# Editing a minibinder against a Eubacteriales Ig-like domain-containing protein

Target, an Ig-like domain-containing protein from Eubacteriales: MPPLSVDRNPQDSEAPKTQPPNFLPDKDKAHALGFTKTPGTNLVSSTTVVPCQNKLTYIWFNSGRTLWAKPIQINQNNIVCWVWINSKWISQTINLKDIDTFICEWF

Starting binder: SEEEEDSAEDERLFQKMMRSFAKGLSSFYENNGLPADPEEVQAAYDEARPKARAYVKEIRRERRKRS

A model of the two together, with the target as the first chain:
Amino acid sequence: MPPLSVDRNPQDSEAPKTQPPNFLPDKDKAHALGFTKTPGTNLVSSTTVVPCQNKLTYIWFNSGRTLWAKPIQINQNNIVCWVWINSKWISQTINLKDIDTFICEWF
Amino acid sequence: SEEEEDSAEDERLFQKMMRSFAKGLSSFYENNGLPADPEEVQAAYDEARPKARAYVKEIRRERRKRS
Repeated sequence: MPPLSVDRNPQDSEAPKTQPPNFLPDKDKAHALGFTKTPGTNLVSSTTVVPCQNKLTYIWFNSGRTLWAKPIQINQNNIVCWVWINSKWISQTINLKDIDTFICEWF
Repeated sequence: SEEEEDSAEDERLFQKMMRSFAKGLSSFYENNGLPADPEEVQAAYDEARPKARAYVKEIRRERRKRS
């Protein structure tokens, strides 16, 4: 099952104005800071993602895929995001169970 | 002193991060139509607080690499 689904919600006025950075964040640091699955589970908790709402975020999926995203709305089992794909910001819904690790600017 | 100024900046960043977390947590409960149970809210803050402290330390470590 793909980690992304098409989301028809109109978020064009809120799409990021700039492309994401060219550098790649450090996954080990993101993991050490606790931006990952809850210890003893196989799941990223929705409240763990809360600091990243409306923030530029890098996501490592369980599949090994990675992408830049901007979470807009955090739900109990998924997040509605702008994701950077093929040099465009596309609105997508990401299931929390597909996420391994992530990192954003918390302020 | 330099150590006092560094600690004050760390506290300022920490407080800014916790205010951002508070706004996000409120949005989470509002968006999901959930009542904000005080015990669940407190648990979320208790989990977030040490992560925010660790994040501040990482920010300071990264800034020292630049100097």

All structures and outcomes here came from computer predictions, not from experiments.

## Polar contacts and the loop between the helices

The first mutant was Lys51→Glu/Glu58→Ala/Lys65→Glu, all in the binder's helix 2. Lys51 had hydrogen-bonded to the target's Gly34 backbone and lain against its Trp106. Glu58 had touched target Leu33 and formed a salt bridge with target Lys29, while Lys65 had no regular partner. Introducing these edits lowered predicted binding sharply. The binder could not be placed reliably, perhaps because a hydrogen-bond donor and a salt bridge went at once.

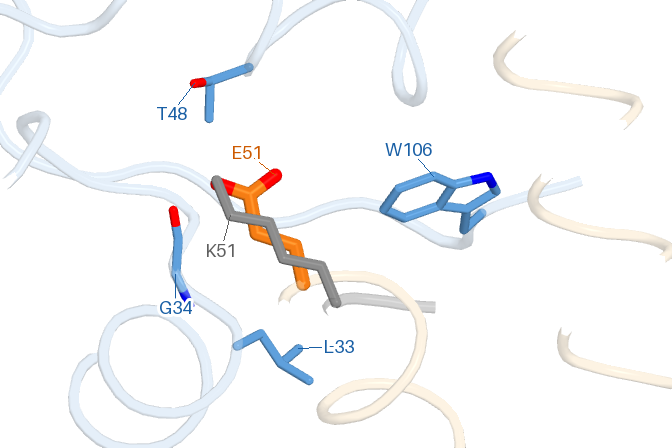
Lys51→Glu near target Leu33, Gly34, Thr48 and Trp106, with the old side chain gray, the new one orange and target residues blue. Dashes in these pictures mark polar contacts in a single prediction; the discussion ignores those that don't recur across predictions.

Next came Asn32→Asp/Leu34→Val/Glu62→Lys. Asn32 had hydrogen-bonded to the target's Ile74 backbone, loop residue Leu34 had rested on target Gln76, and Glu62 had paired with target Lys29. In the screen, this mutant was predicted to weaken binding. Asp32 only grazed Gln76, Val34 and Lys62 had no lasting contacts, and binder Arg61 sat near the like-charged Lys29. Aspartate lacks asparagine's donor group, which could explain the lost hydrogen bond.

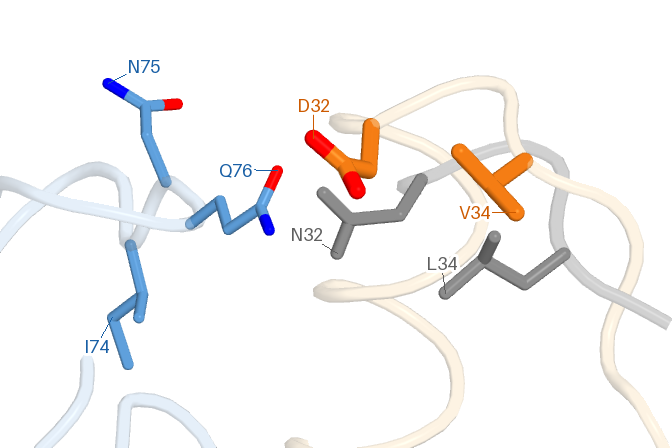
Asn32→Asp/Leu34→Val beside target Ile74, Asn75 and Gln76.

## Around the target's Trp106

In Phe21→His/Ala48→Lys, both old residues had touched target Trp106, and Phe21 in helix 1 had also covered target Val50 and Pro51. Relative to the parent sequence, modelled binding deteriorated. His21 kept those partners and Lys48 added a hydrogen bond to target Thr48, but binder Lys51 lost its bond to Gly34 and binder Asn31 left target Gln73. Extra polarity or bulk may have unsettled this largely nonpolar patch.

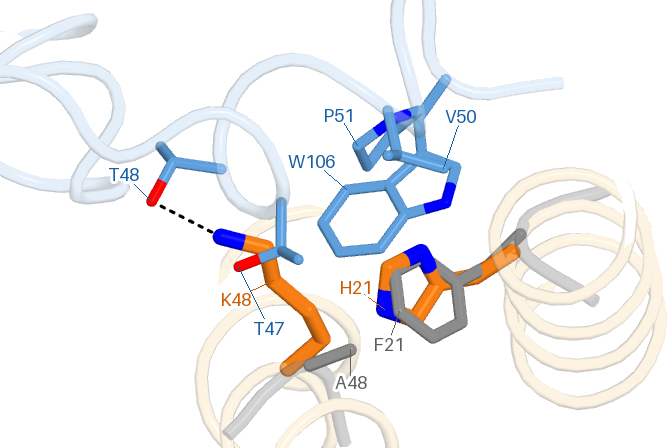
Phe21→His/Ala48→Lys with target Thr47, Thr48, Val50, Pro51 and Trp106.

Tyr55→Ala/Glu58→Leu/Ile59→Phe changed a stretch of helix 2. Tyr55 had spanned the target's Leu33, Phe35 and Trp106 and hydrogen-bonded to its Cys104 backbone. Glu58 had paired with target Lys29, and Ile59 had met target Phe107. These edits were expected to reduce binding greatly. Phe59 still reached Phe107, but Leu58 kept only Leu33, which Ala55 scarcely brushed. Losing both the ring and the salt bridge was the likely cost.

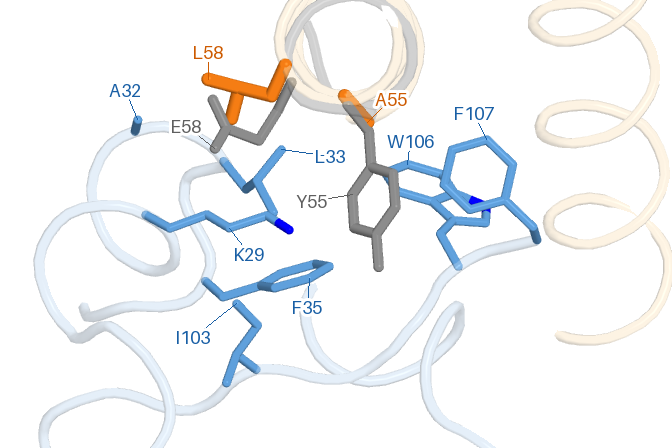
Tyr55→Ala/Glu58→Leu near target Lys29, Leu33, Phe35, Trp106 and Phe107.

Met17→Phe/Lys51→Phe/Glu58→Leu followed. Met17 had lain across target Trp106 and Phe107, with a backbone hydrogen bond to the tryptophan, while Lys51 and Glu58 had held target Gly34 and Lys29, respectively. The calculations predicted much weaker binding. No dependable complex emerged. Rigid rings may have fitted poorly where flexible chains had been, and neither polar contact from helix 2 could survive these edits.

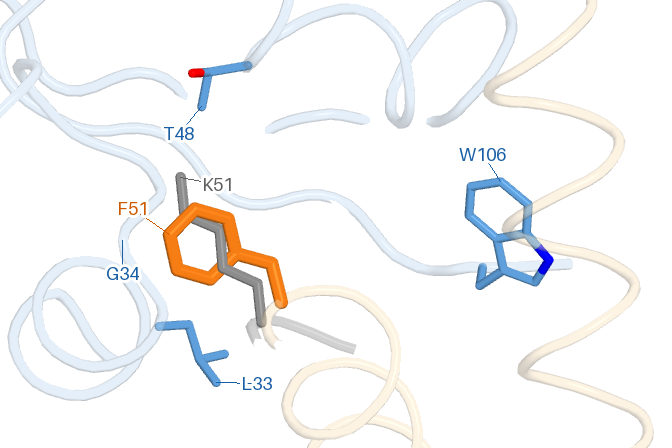
Lys51→Phe near target Leu33, Gly34, Thr48 and Trp106.

The next mutant was Lys16→Arg/Ala52→Val/Ile59→Glu. Lys16 and Ile59 had flanked target Phe107, and Ala52 had sat against target Trp106. Compared with the parent sequence, predicted binding fell steeply. The binder's position became uncertain, so I could only guess at the cause: branched valine may have crowded the tryptophan, or glutamate may have been a poor neighbor for the phenyl ring.

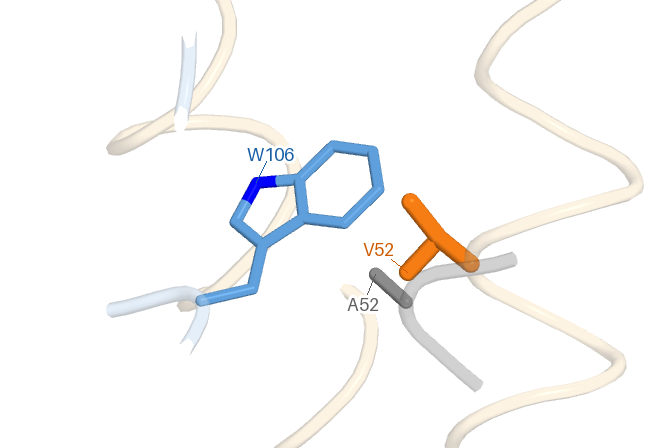
Ala52→Val beside target Trp106.

Leu34→Met/Ala48→Leu replaced the residues touching target Gln76 and Trp106, respectively. Making these edits lowered computed binding. Met34 found no stable partner, while Leu48 reached the target's Thr48, Pro51 and Trp106. However, binder Phe21 and Lys51 came away from Trp106, and binder Met17 lost its hydrogen bond to it. As with Lys48, a larger side chain seemed to gain contacts at its neighbors' expense.

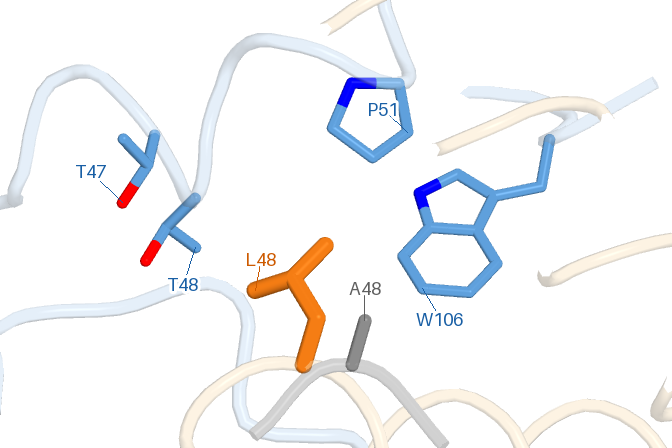
Ala48→Leu with target Thr47, Thr48, Pro51 and Trp106.

Phe21→Ile/Lys51→Gly exchanged the ring over target Val50, Pro51 and Trp106 and the lysine bonded to target Gly34. The screen predicted a large loss of binding. No trustworthy arrangement was found. Both edits removed material from around Trp106, and glycine may also have destabilized helix 2.

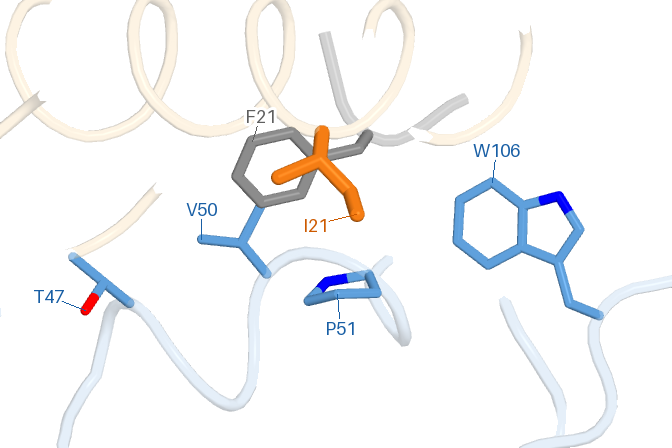
Phe21→Ile near target Thr47, Val50, Pro51 and Trp106.

In Phe28→Val/Val41→Met/Lys51→Ile, Phe28 had covered the target's Ser46, Ile74, Asn75 and Gln76, Val41 had made no regular contact, and Lys51 had held target Gly34 and Trp106. Against the parent sequence, modelled binding declined. Val28 retained only Ile74, and Met41 stayed off the target. Ile51 met target Phe35, Thr48 and Trp106 but lacked the Gly34 bond. New hydrogen bonds elsewhere, to target Gln53 and Ser45, apparently did not compensate.

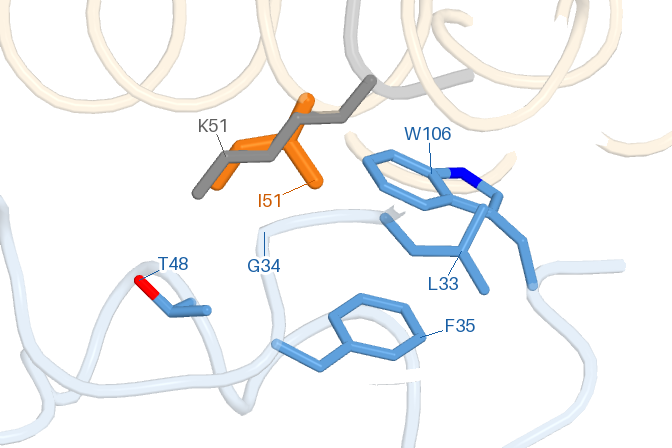
Lys51→Ile among target Leu33, Gly34, Phe35, Thr48 and Trp106.

Met17→Arg/Ser27→Asp put two charges on helix 1. Met17 had contacted target Trp106 and Phe107, whereas Ser27 had only skimmed target Gln53. Introducing the pair cut predicted binding severely. Asp27 remained marginal. Arg17 formed a salt bridge with target Glu105 in place of the aromatic contacts, and binder Phe21, Ala48 and Lys51 all lost Trp106. One ion pair was probably a poor trade for enclosing that ring.

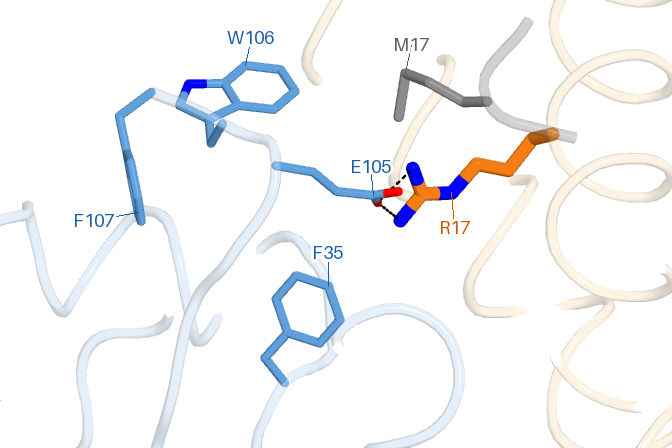
Met17→Arg near target Phe35, Glu105, Trp106 and Phe107.

Then came Gly24→Ser/Tyr55→His/Lys65→Glu. Gly24 had lightly touched target Val50 and Gln53, Lys65 had been free, and Tyr55 had combined ring contacts with its bond to target Cys104. This mutant was predicted to weaken binding. Ser24 settled against Val50 and Glu65 stayed free. His55 kept target Leu33, Phe35 and Trp106 but lost the hydrogen bond, suggesting that tyrosine's reach mattered.

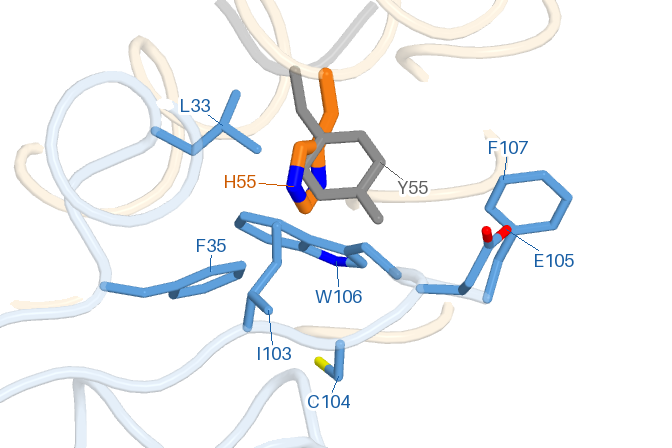
Tyr55→His with target Leu33, Phe35, Cys104, Trp106 and Phe107.

## Helix 1 against the target's Ser46 to Pro51

Asp6→Phe/Phe28→Tyr changed a loop residue with no regular target contact and the ring lying on target Ser46, Ile74, Asn75 and Gln76. Relative to the parent sequence, predicted binding improved, and this mutant became the new parent. Tyr28 hydrogen-bonded to Ser46 and lay against target Thr47 and Ile74. Binder Tyr55 also gained target Phe107 and a bond to the Trp106 backbone. Phe6 made no lasting contact, so the added hydroxyl was the likelier cause, although it was not tested alone.

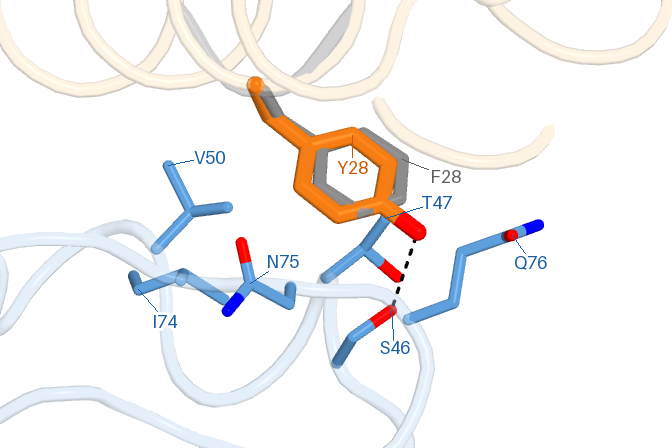
Phe28→Tyr among target Ser46, Thr47, Val50, Ile74, Asn75 and Gln76.

Phe21→Ser/Tyr28→Phe altered the ring over target Val50, Pro51 and Trp106 and removed the hydroxyl bonded to target Ser46. These edits lowered expected binding drastically. Ser21 hydrogen-bonded to Trp106 but gave up the nonpolar contacts, Phe28 spread over its former patch, and binder Tyr55 lost its bond to the Trp106 backbone. Since the starting binder had also carried Phe28, the missing ring at 21 probably explained much of the drop.

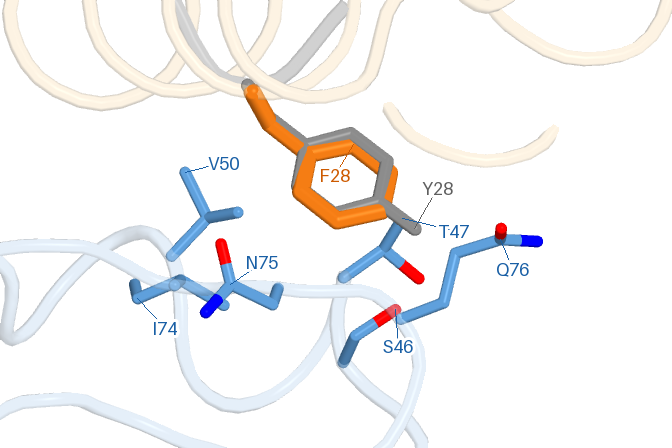
Tyr28→Phe among target Ser46, Thr47, Val50, Ile74, Asn75 and Gln76.

## The rim at the target's Lys29 and Leu33

In Ala54→Glu/Glu62→Gln, Ala54 had just brushed target Leu33, and Glu62 had formed a salt bridge with target Lys29. The screen predicted essentially unchanged binding, and the parent sequence was kept. Glu54 was equally peripheral and Gln62 had no regular partner. That salt bridge appeared dispensable here, perhaps because binder Glu58 could still pair with Lys29.

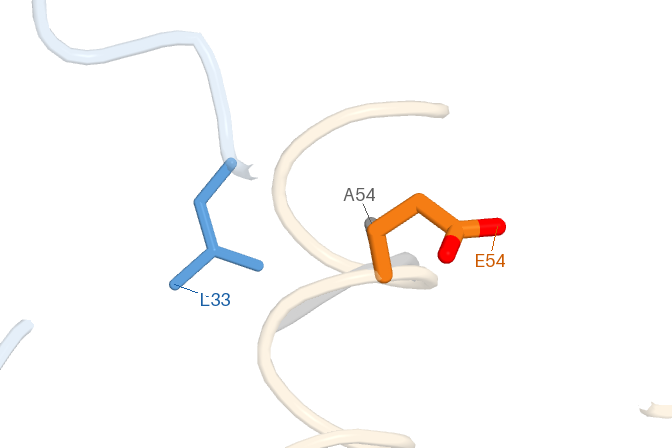
Ala54→Glu beside target Leu33.

Lys16→Gln/Ala54→Thr involved Lys16, which had no consistent target contact in this parent, and Ala54 at the edge of target Leu33. Compared with the parent sequence, computed binding deteriorated. Gln16 grazed target Phe107, and Thr54 grazed target Ala32 and Leu33. Binder Tyr55 gained Leu33, but Glu58 lost its salt bridge to target Lys29. That loss may have mattered, though such faint new contacts did not explain why it occurred.

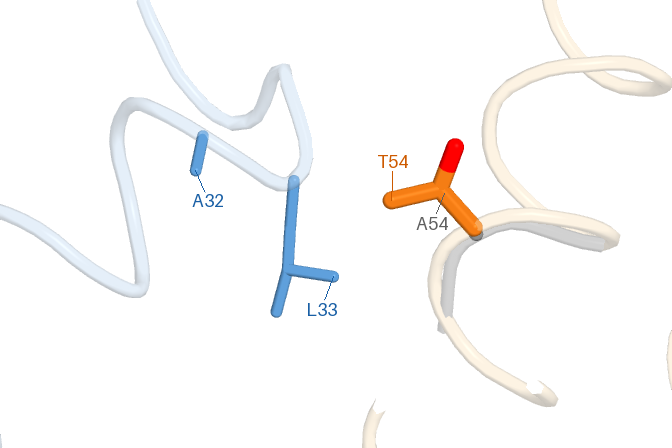
Ala54→Thr beside target Ala32 and Leu33.

## Helix 1 at the target's Val50 and Pro51

Glu3→Asp/Phe21→Tyr/Glu30→Arg changed two residues without regular target contacts, along with the ring on target Val50, Pro51 and Trp106. Introducing these edits raised predicted binding, and all three were carried forward. Tyr21 kept the ring's partners and added a hydrogen bond to the target's Thr47 backbone. Asp3 and Arg30 stayed unpaired, so the tyrosine was the most plausible contributor, though indirect effects remained possible.

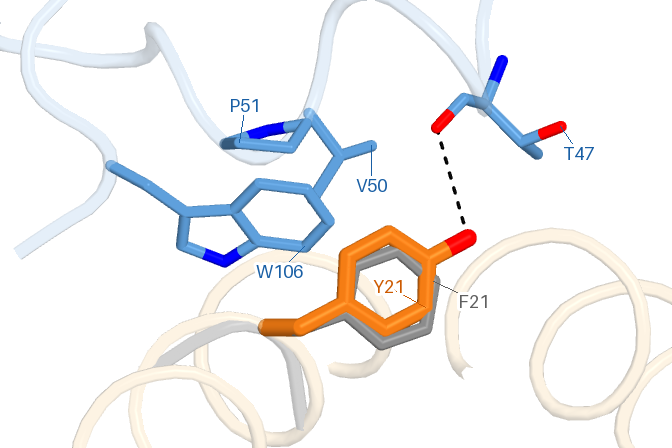
Phe21→Tyr with target Thr47, Val50, Pro51 and Trp106.

## What the target wants from a binder

The best design overall carried Glu3→Asp/Asp6→Phe/Phe21→Tyr/Phe28→Tyr/Glu30→Arg. It had a confidently modelled interface and was predicted to bind better than the starting binder.

Final binder: SEDEEFSAEDERLFQKMMRSYAKGLSSYYRNNGLPADPEEVQAAYDEARPKARAYVKEIRRERRKRS

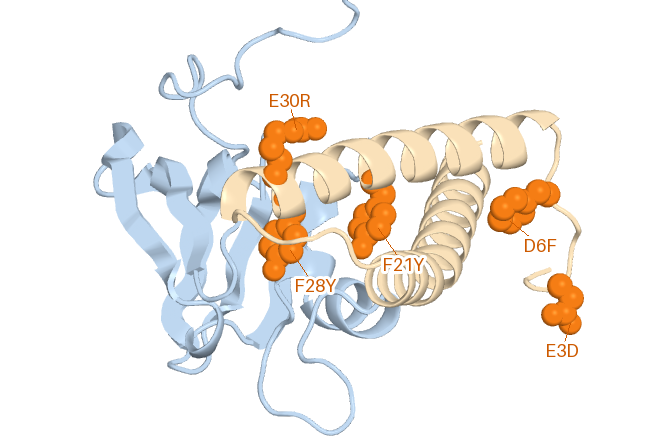
The final complex, with the target pale blue, the binder pale orange and side chains that differ from the start as orange spheres.

Every mutant combined edits, so preferences at single positions remained inferences. Above all, the predictions favored enclosing the target's Trp106 with binder residues 17, 21, 48, 51, 52 and 55. That meant flexible, nonpolar methionine at 17, small alanines at 48 and 52, and a lysine at 51 that could lie along the ring while bonding to target Gly34. Nonpolar Leu13, Met17 and Ile59 of the binder covered the target's neighboring Phe107.

They also favored tyrosine at binder positions 21, 28 and 55, where each ring filled a surface and could offer a hydroxyl. The hydrogen-bond partners on the target were the Thr47 backbone for 21, Ser46 for 28, and the Cys104 and Trp106 backbones for 55. At the edges, the preferred binder kept Asn32 against the target's Ile74 and Gln76 backbones, Leu34 on Gln76, and Glu58 paired with target Lys29. Glu62 looked more negotiable.

The predictions argued against shrinking those three rings, enlarging 48 or 52, putting a charge at 17 or 59, or giving up the polar contacts at 32, 51 and 58. New contacts tended to help only when the fit around the target's Trp106 stayed intact.